The target is a TonB energy transducer from Nitrospira, possibly a single domain of the protein, and the binder is a nanobody.

Target sequence: MTRKPDYGWLSGVLLPRIEALKQYPMDARLKHAEGRVVVRIVIQEDGQILSATIAKSSGHDILDQAALETIRKASPIMLTQPLEKSQITIQVPLSYQLGR

Starting nanobody: QVQLVETGGGLVQTGGSLRLSCKASGRTSSAFAMGWFRQAPGKERDFVAKIITYDGTATYADSVKGRFTISRDNASNMVYLLMNNLKPEDTAVYYCAASLFYIEGDEGESPFEYWGQGTQVTVSS

In silico complex, binder last:
Amino acid sequence: MTRKPDYGWLSGVLLPRIEALKQYPMDARLKHAEGRVVVRIVIQEDGQILSATIAKSSGHDILDQAALETIRKASPIMLTQPLEKSQITIQVPLSYQLGR
Amino acid sequence: QVQLVETGGGLVQTGGSLRLSCKASGRTSSAFAMGWFRQAPGKERDFVAKIITYDGTATYADSVKGRFTISRDNASNMVYLLMNNLKPEDTAVYYCAASLFYIEGDEGESPFEYWGQGTQVTVSS
């Protein structure tokens, strides 16, 4: 019998932290660059983010790099429940929109 | 807050077809992944299918592979489950679900934090 971990709680911890740390780069704002970056993140049992890579580019290097910086600053994540694995890999979107 | 609303359930004969629809609004309109789960009386909720909204990559439970198709219309924020060749064991309440991020791995079940109220599918023999 296989027990499958439920990670629904993780979005409640991870996404608010990412949003609090996210900063719209001034150069991107001046150029009106907008988009959605998908970052691939490896999180280990203690909440450390072992790696962050671009899974899908926004089409703007400036936004992609800002997203990676935000994810790196988010480490460590304060996990409220056990991962029940040594690490997990997730894809997280970061949206950059002006005036919406 | 956010809502997922399922429609399209009903009674159908064995071998028949049915299409379930799920409308996403609020935060779920920009979900990273959406999926369908089902729960038969007295059983645990089972994964049926999921779709990554930005590229359309779909994953299915083995029990429905080849018979069910998940799809998404990004313009309308609708997710569909086309169910063909239905069997009595497909009888269940079907739930639409959404996640704001995606967990990679061997297992087909991602954590989904938003759930609809469900729609009944009954397959008669």

The target's site combines a strand running from Ile88 to Ser95, neighboring strands bearing Arg36, Val38 and Lys56, a helix presenting Leu10, Ser11 and Leu15, and a loop around Tyr7. All structures and binding effects described here are model predictions, not experimental findings.

Numbering is sequential along each chain rather than by an antibody scheme. Mutated residues belong to the nanobody, and the partners they contact belong to the target. Each design is built from and compared with the best so far, called the working design.

The first design changes phenylalanine 32 to alanine in the binding loop CDR1 and glutamate 113 to glutamine in CDR3. Phe32 rests against Gln91 and Pro93, while Glu113 hydrogen-bonds to Ser11. The pair is predicted to strengthen binding and is kept. Ala32 retains Pro93, Gln113 lies against Ser11, and nanobody Tyr54 now reaches Gln91, perhaps using space the ring vacates.

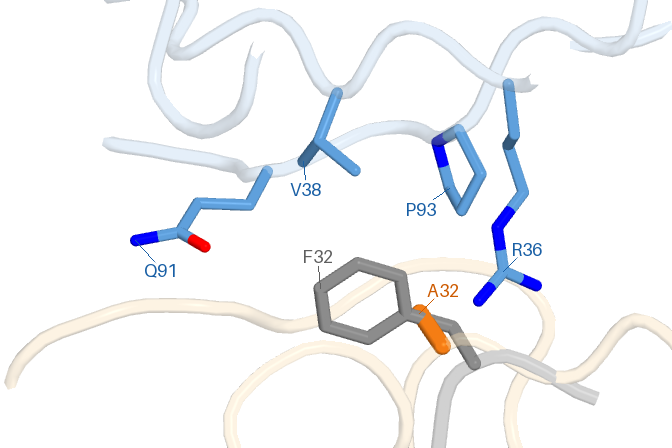
Phenylalanine 32 (gray) to alanine (orange), with target Arg36, Val38, Gln91 and Pro93 in blue. Here and below, any dashes link polar atoms that lie close in one sampled model; only those that persist from model to model count as bonds in the text.

Next, CDR3 receives tyrosine 102 to tryptophan, aspartate 106 to alanine and proline 111 to glutamate. Tyr102 lies against Gln91 and shares a backbone hydrogen bond with it, Asp106 grazes Tyr7, and Pro111 grazes Gly8. This design underperforms in silico. Trp102 adds Val38, but neither Ala106 nor Glu111 holds a contact, which may offset the gain.

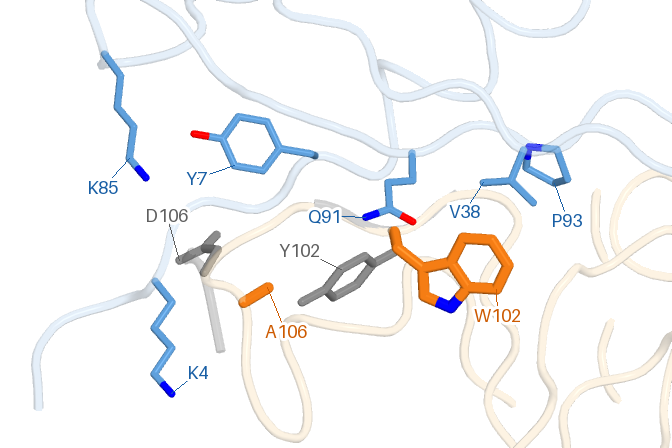
Tyrosine 102 to tryptophan and aspartate 106 to alanine, near target Tyr7, Val38 and Gln91.

Threonine 57 to arginine, in CDR2, accompanies phenylalanine 101 to isoleucine. Thr57 has no stable partner, whereas Phe101 spans Leu10, Ser11, Leu15, Ile90 and Val92. The result scores above the working design and replaces it. Ile101 keeps Ser11, Leu15 and Val92, and Arg57 brushes Gln91. A compact aliphatic group may suit the space between helix and strand, though neither mutation is tested alone.

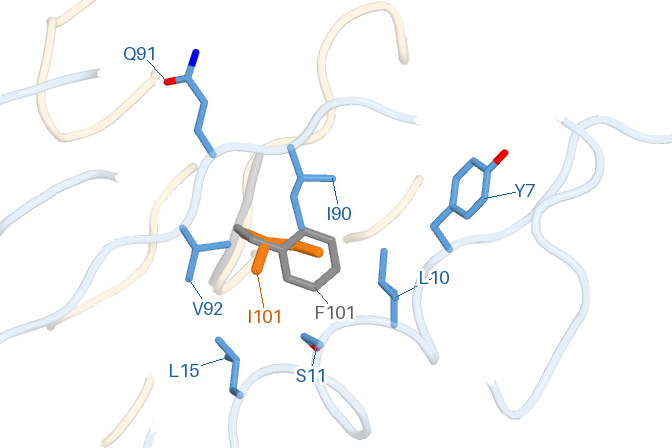
Phenylalanine 101 to isoleucine, among target Ser11, Leu15, Ile90 and Val92.

Alanine 32 to methionine is paired with glutamate 104 to tyrosine. Ala32 touches Pro93; Glu104 forms a salt bridge with Arg40 and hydrogen bonds with Gln91 and the Thr89 backbone. The pair is computed to be strongly unfavorable. Met32 adds Val38 and Gln91, and Tyr104 adds Ile90 while trading the salt bridge for a hydrogen bond. Crowding or the lost charge could outweigh the extra contacts.

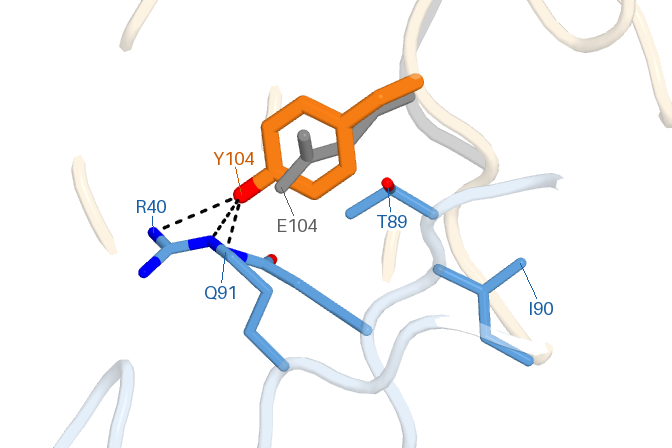
Glutamate 104 to tyrosine, beside target Arg40, Thr89, Ile90 and Gln91.

Another design takes alanine 31 to aspartate and isoleucine 103 to proline. Ala31 skims Arg36, and Ile103 sits against Tyr7 and Ile90. Predicted binding weakens greatly, and no reliable bound arrangement emerges. Proline may distort the backbone between nanobody residues 102 and 104, which both pair with the target strand, although Asp31 could contribute.

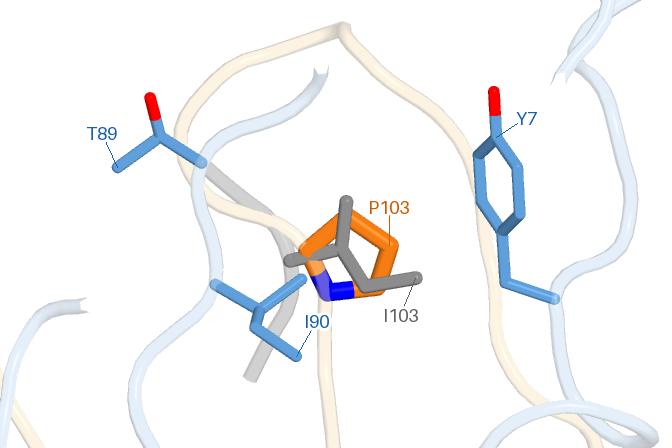
Isoleucine 103 to proline, with target Tyr7, Thr89 and Ile90.

Alanine 32 to aspartate, isoleucine 101 to leucine and tyrosine 102 to lysine alter the residues facing Pro93, the helix and Gln91, respectively. The combination scores far below the working design. The nanobody cannot be placed with confidence, so contacts offer no explanation.

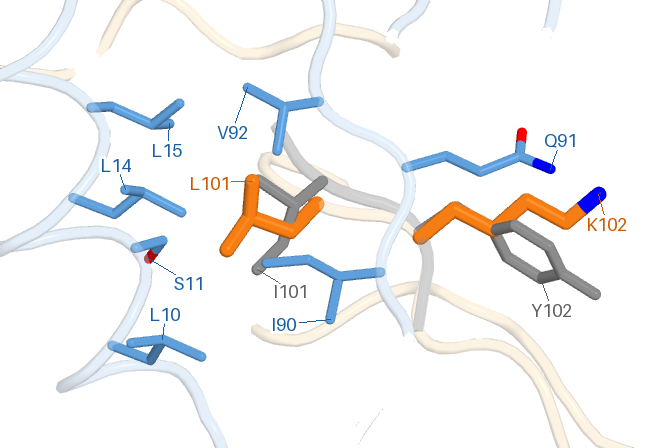
Isoleucine 101 to leucine and tyrosine 102 to lysine, near target Leu15, Gln91 and Val92.

Arginine 27 to serine joins tyrosine 102 to glutamine and glutamate 104 to threonine. Arg27 just reaches Leu15, Tyr102 pairs with Gln91, and Glu104 engages Arg40, Thr89 and Gln91. This nanobody is predicted to bind much more weakly. Backbone pairing survives, but the shorter Thr104 loses Arg40 and Gln91, Ser27 has no partner, and nanobody Ile101 leaves Val92. These losses plausibly add up.

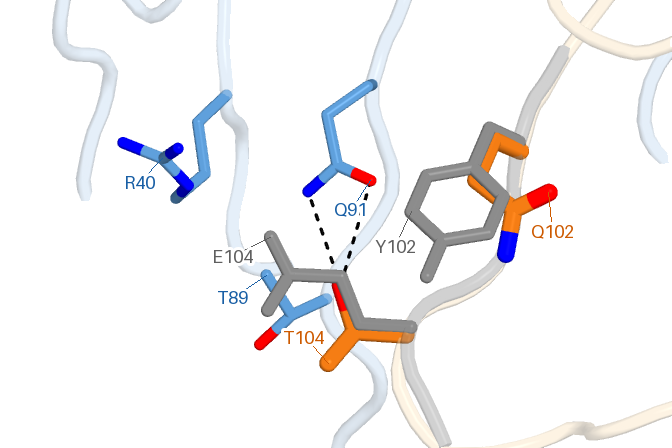
Glutamate 104 to threonine and tyrosine 102 to glutamine, with target Arg40, Thr89 and Gln91.

Serine 30 to proline comes with glutamate 107 to serine. Ser30 lightly touches Arg36, Pro93 and Ser95, and Glu107 has no lasting contact. Predicted binding is essentially unchanged, so the working design stays. Pro30 settles more fully on the same residues, without evident benefit.

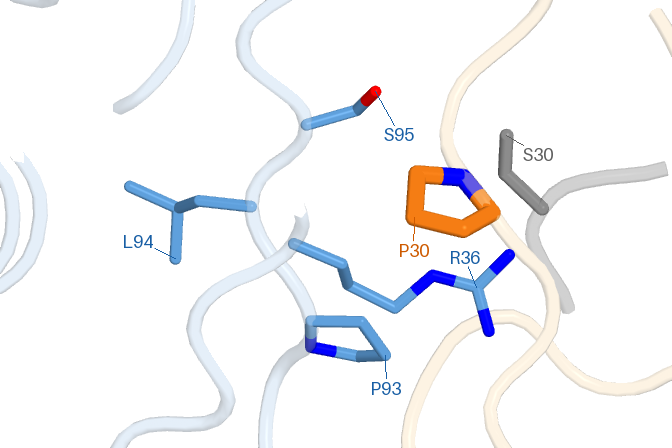
Serine 30 to proline, near target Arg36, Pro93 and Ser95.

The next mutations are threonine 28 to valine, alanine 31 to isoleucine and isoleucine 52 to leucine. Of the old residues, only Ala31 meets the target, faintly, at Arg36. The trio outperforms the working design in silico and is carried forward. Leu52 contacts Gln91, and the backbones of nanobody Ser29 and Ile31 hydrogen-bond to Arg36, while Val28 stays out of contact. The gain may reflect loop positioning more than added hydrophobic surface.

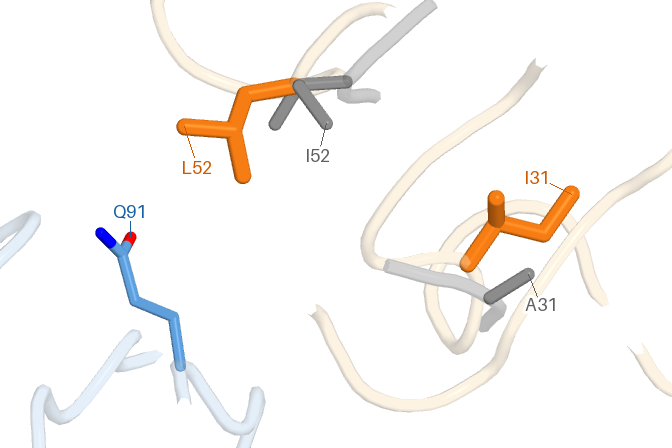
Alanine 31 to isoleucine and isoleucine 52 to leucine, with target Gln91.

In CDR3, leucine 100 to tyrosine, isoleucine 103 to leucine and proline 111 to leucine are combined. Leu100 touches Leu15, Ile103 touches Tyr7 and Ile90, and Pro111 grazes Tyr7. The computed effect is strongly unfavorable. Tyr100 keeps Leu15 and Leu111 meets Tyr7 and Leu10, but Leu103 shifts from Ile90 to Ile88. Nanobody Ile31 and Thr53 lose their bonds to Arg36, suggesting that the disturbance spreads to other loops.

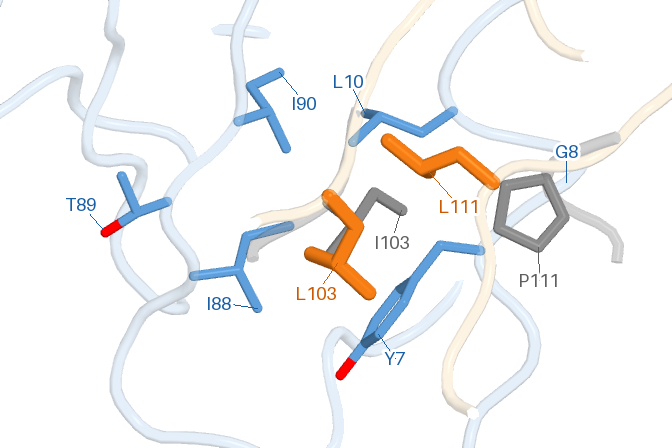
Isoleucine 103 and proline 111, each to leucine, near target Tyr7, Leu10, Ile88 and Ile90.

Isoleucine 103 to valine with proline 111 to leucine revisits the two residues beside Tyr7. This design scores below the working design. Val103 keeps Tyr7 and Ile90, and Leu111 leans on Tyr7, so the contacts do not explain the decline.

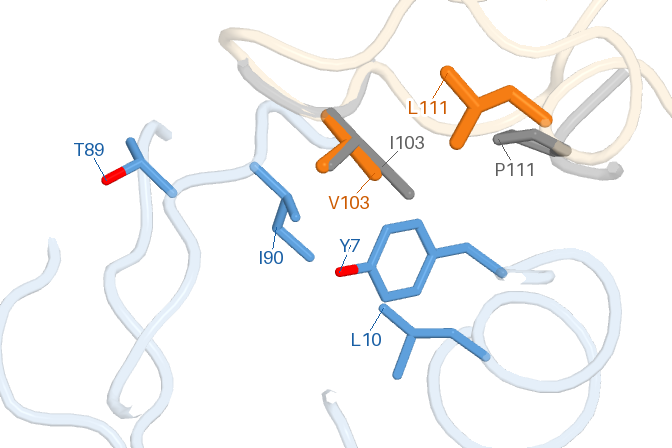
Isoleucine 103 to valine and proline 111 to leucine, with target Tyr7, Leu10 and Ile90.

Isoleucine 103 to valine is then paired with tyrosine 54 to serine. Tyr54, in CDR2, covers Val38, Ala55, Lys56 and Gln91, hydrogen-bonding to the last. The design scores about level and is not adopted. Val103 again preserves its partners, and Ser54 retains Val38 and the hydrogen bond, suggesting that the ring is dispensable.

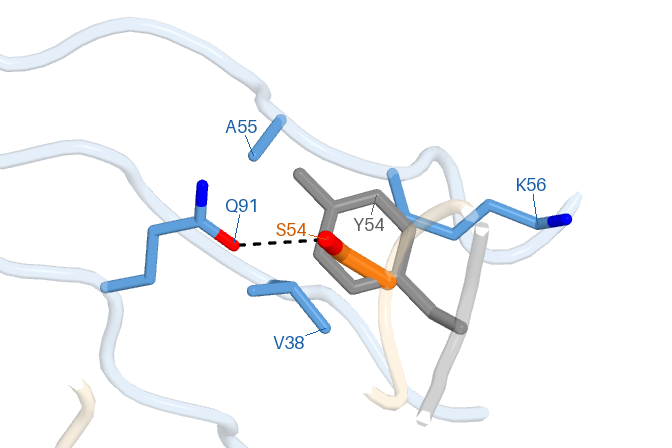
Tyrosine 54 to serine, with target Val38, Ala55, Lys56 and Gln91.

Isoleucine 31 to glutamine and tyrosine 54 to isoleucine change residues bonded to Arg36 and Gln91, respectively. They are predicted to weaken binding sharply. Gln31 keeps its backbone bond, but Ile54 touches only Ala55 and Lys56. Losing Val38 and the Gln91 bond, both of which serine preserves, is a likely cause.

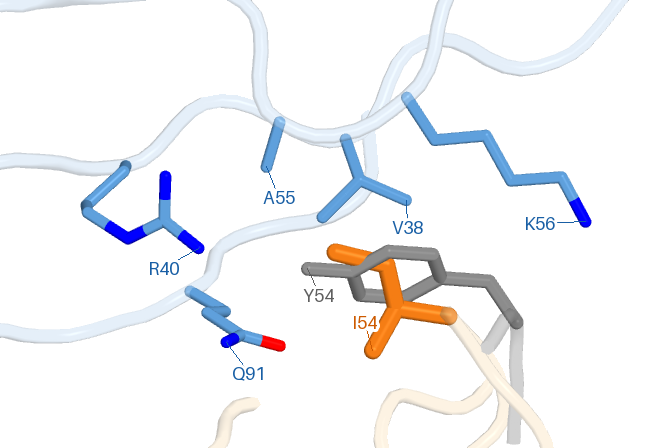
Tyrosine 54 to isoleucine, with target Val38, Ala55, Lys56 and Gln91.

Serine 30 to arginine is tried with aspartate 106 to asparagine. Ser30 skims Pro93, and Asp106 now rests on Tyr7. The pair underperforms by a wide margin in silico. Arg30 only brushes Glu19 and Pro93, Asn106 leaves Tyr7, and nanobody Ser110 loses Asp6 and Tyr7. A looser hold on this target loop may be responsible.

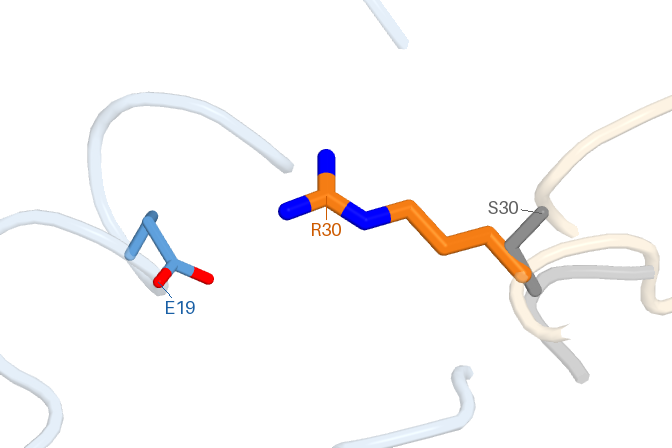
Serine 30 to arginine, near target Glu19.

Isoleucine 31 to tryptophan, tyrosine 102 to leucine and aspartate 106 to leucine replace partners of Arg36, Gln91 and Tyr7, respectively. Much weaker binding is predicted. Both leucines preserve the earlier contacts, whereas Trp31 loses the backbone bond to Arg36, possibly because its bulk displaces CDR1.

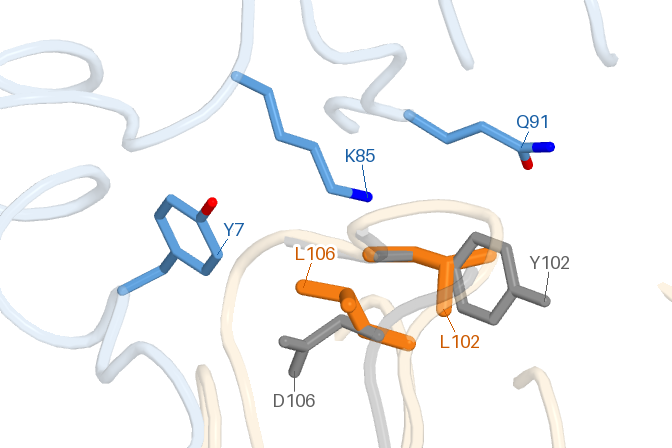
Tyrosine 102 and aspartate 106, each to leucine, near target Tyr7, Lys85 and Gln91.

Tyrosine 54 to serine and proline 111 to leucine return alongside tyrosine 102 to aspartate. Both tyrosines contact Gln91, and Pro111 grazes Tyr7. The set is computed to be favorable and becomes the working design. Ser54 holds Val38 and Gln91, Asp102 keeps the backbone pairing, and Leu111 remains peripheral. Elsewhere in the nanobody, Ile101 gains Ile90, Ile103 gains Ile88 and Ser110 bonds to Asp6, while Glu104 loses its salt bridge and Gln91 bond. CDR3 may sit better overall, but no single mutation can be credited.

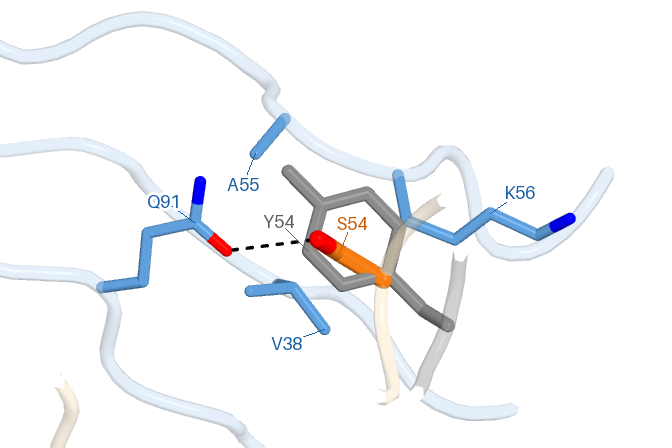
Tyrosine 54 to serine, beside target Val38, Ala55, Lys56 and Gln91.

Threonine 53 to methionine is combined with serine 110 to asparagine and leucine 111 to valine. Thr53 hydrogen-bonds to Arg36 and Ser110 to Asp6, while Leu111 skims Tyr7. The design scores below the working design. Asn110 keeps its bond and Val111 brushes Gly8, but Met53 lacks the hydroxyl that can engage Arg36, a plausible cost.

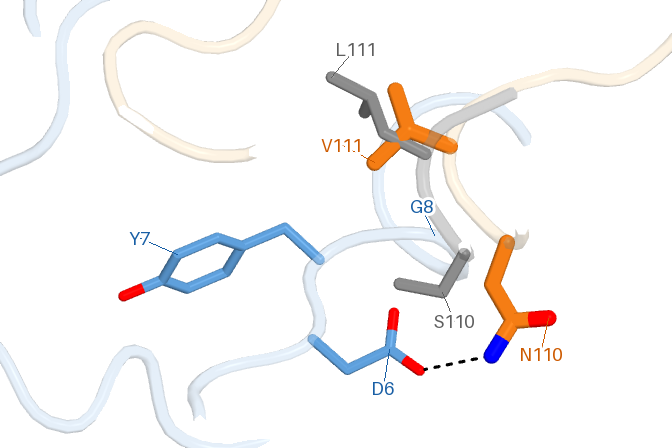
Serine 110 to asparagine and leucine 111 to valine, near target Asp6, Tyr7 and Gly8.

The best design overall carries Val28, Ile31, Ala32, Leu52, Ser54, Arg57, Ile101, Asp102, Leu111 and Gln113, and is predicted to bind far more tightly than the starting nanobody.

Final sequence: QVQLVETGGGLVQTGGSLRLSCKASGRVSSIAAMGWFRQAPGKERDFVAKILTSDGRATYADSVKGRFTISRDNASNMVYLLMNNLKPEDTAVYYCAASLIDIEGDEGESLFQYWGQGTQVTVSS

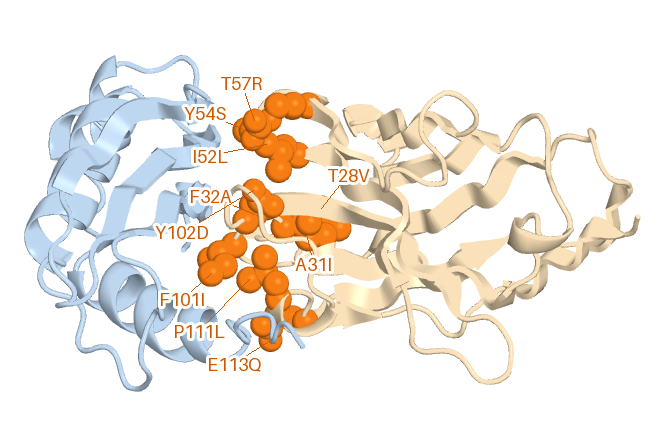
The final complex, with the target pale blue, the nanobody pale orange and its mutated side chains as orange spheres.

The predictions favor a CDR3 whose backbone at positions 102 and 104 pairs with target Gln91 and Thr89. Aliphatic side chains flank this pairing: nanobody Leu100 and Ile101 against the helix, and Ile103 against Tyr7 and the strand. Position 102 needs no ring, and glutamate remains the preferred choice at 104 even though its salt bridge can be lost.

Around this core, they favor a small residue at nanobody position 32, CDR1 backbone bonds to Arg36, hydroxyl groups at 53 and 54 for Arg36 and Gln91, and nanobody Asp106 and Ser110 against the target loop. They argue against proline at 103, tryptophan at 31, added bulk at 32 or 104, and purely hydrophobic residues at 53 or 54. Because every design changes more than one residue, each of these preferences remains an inference.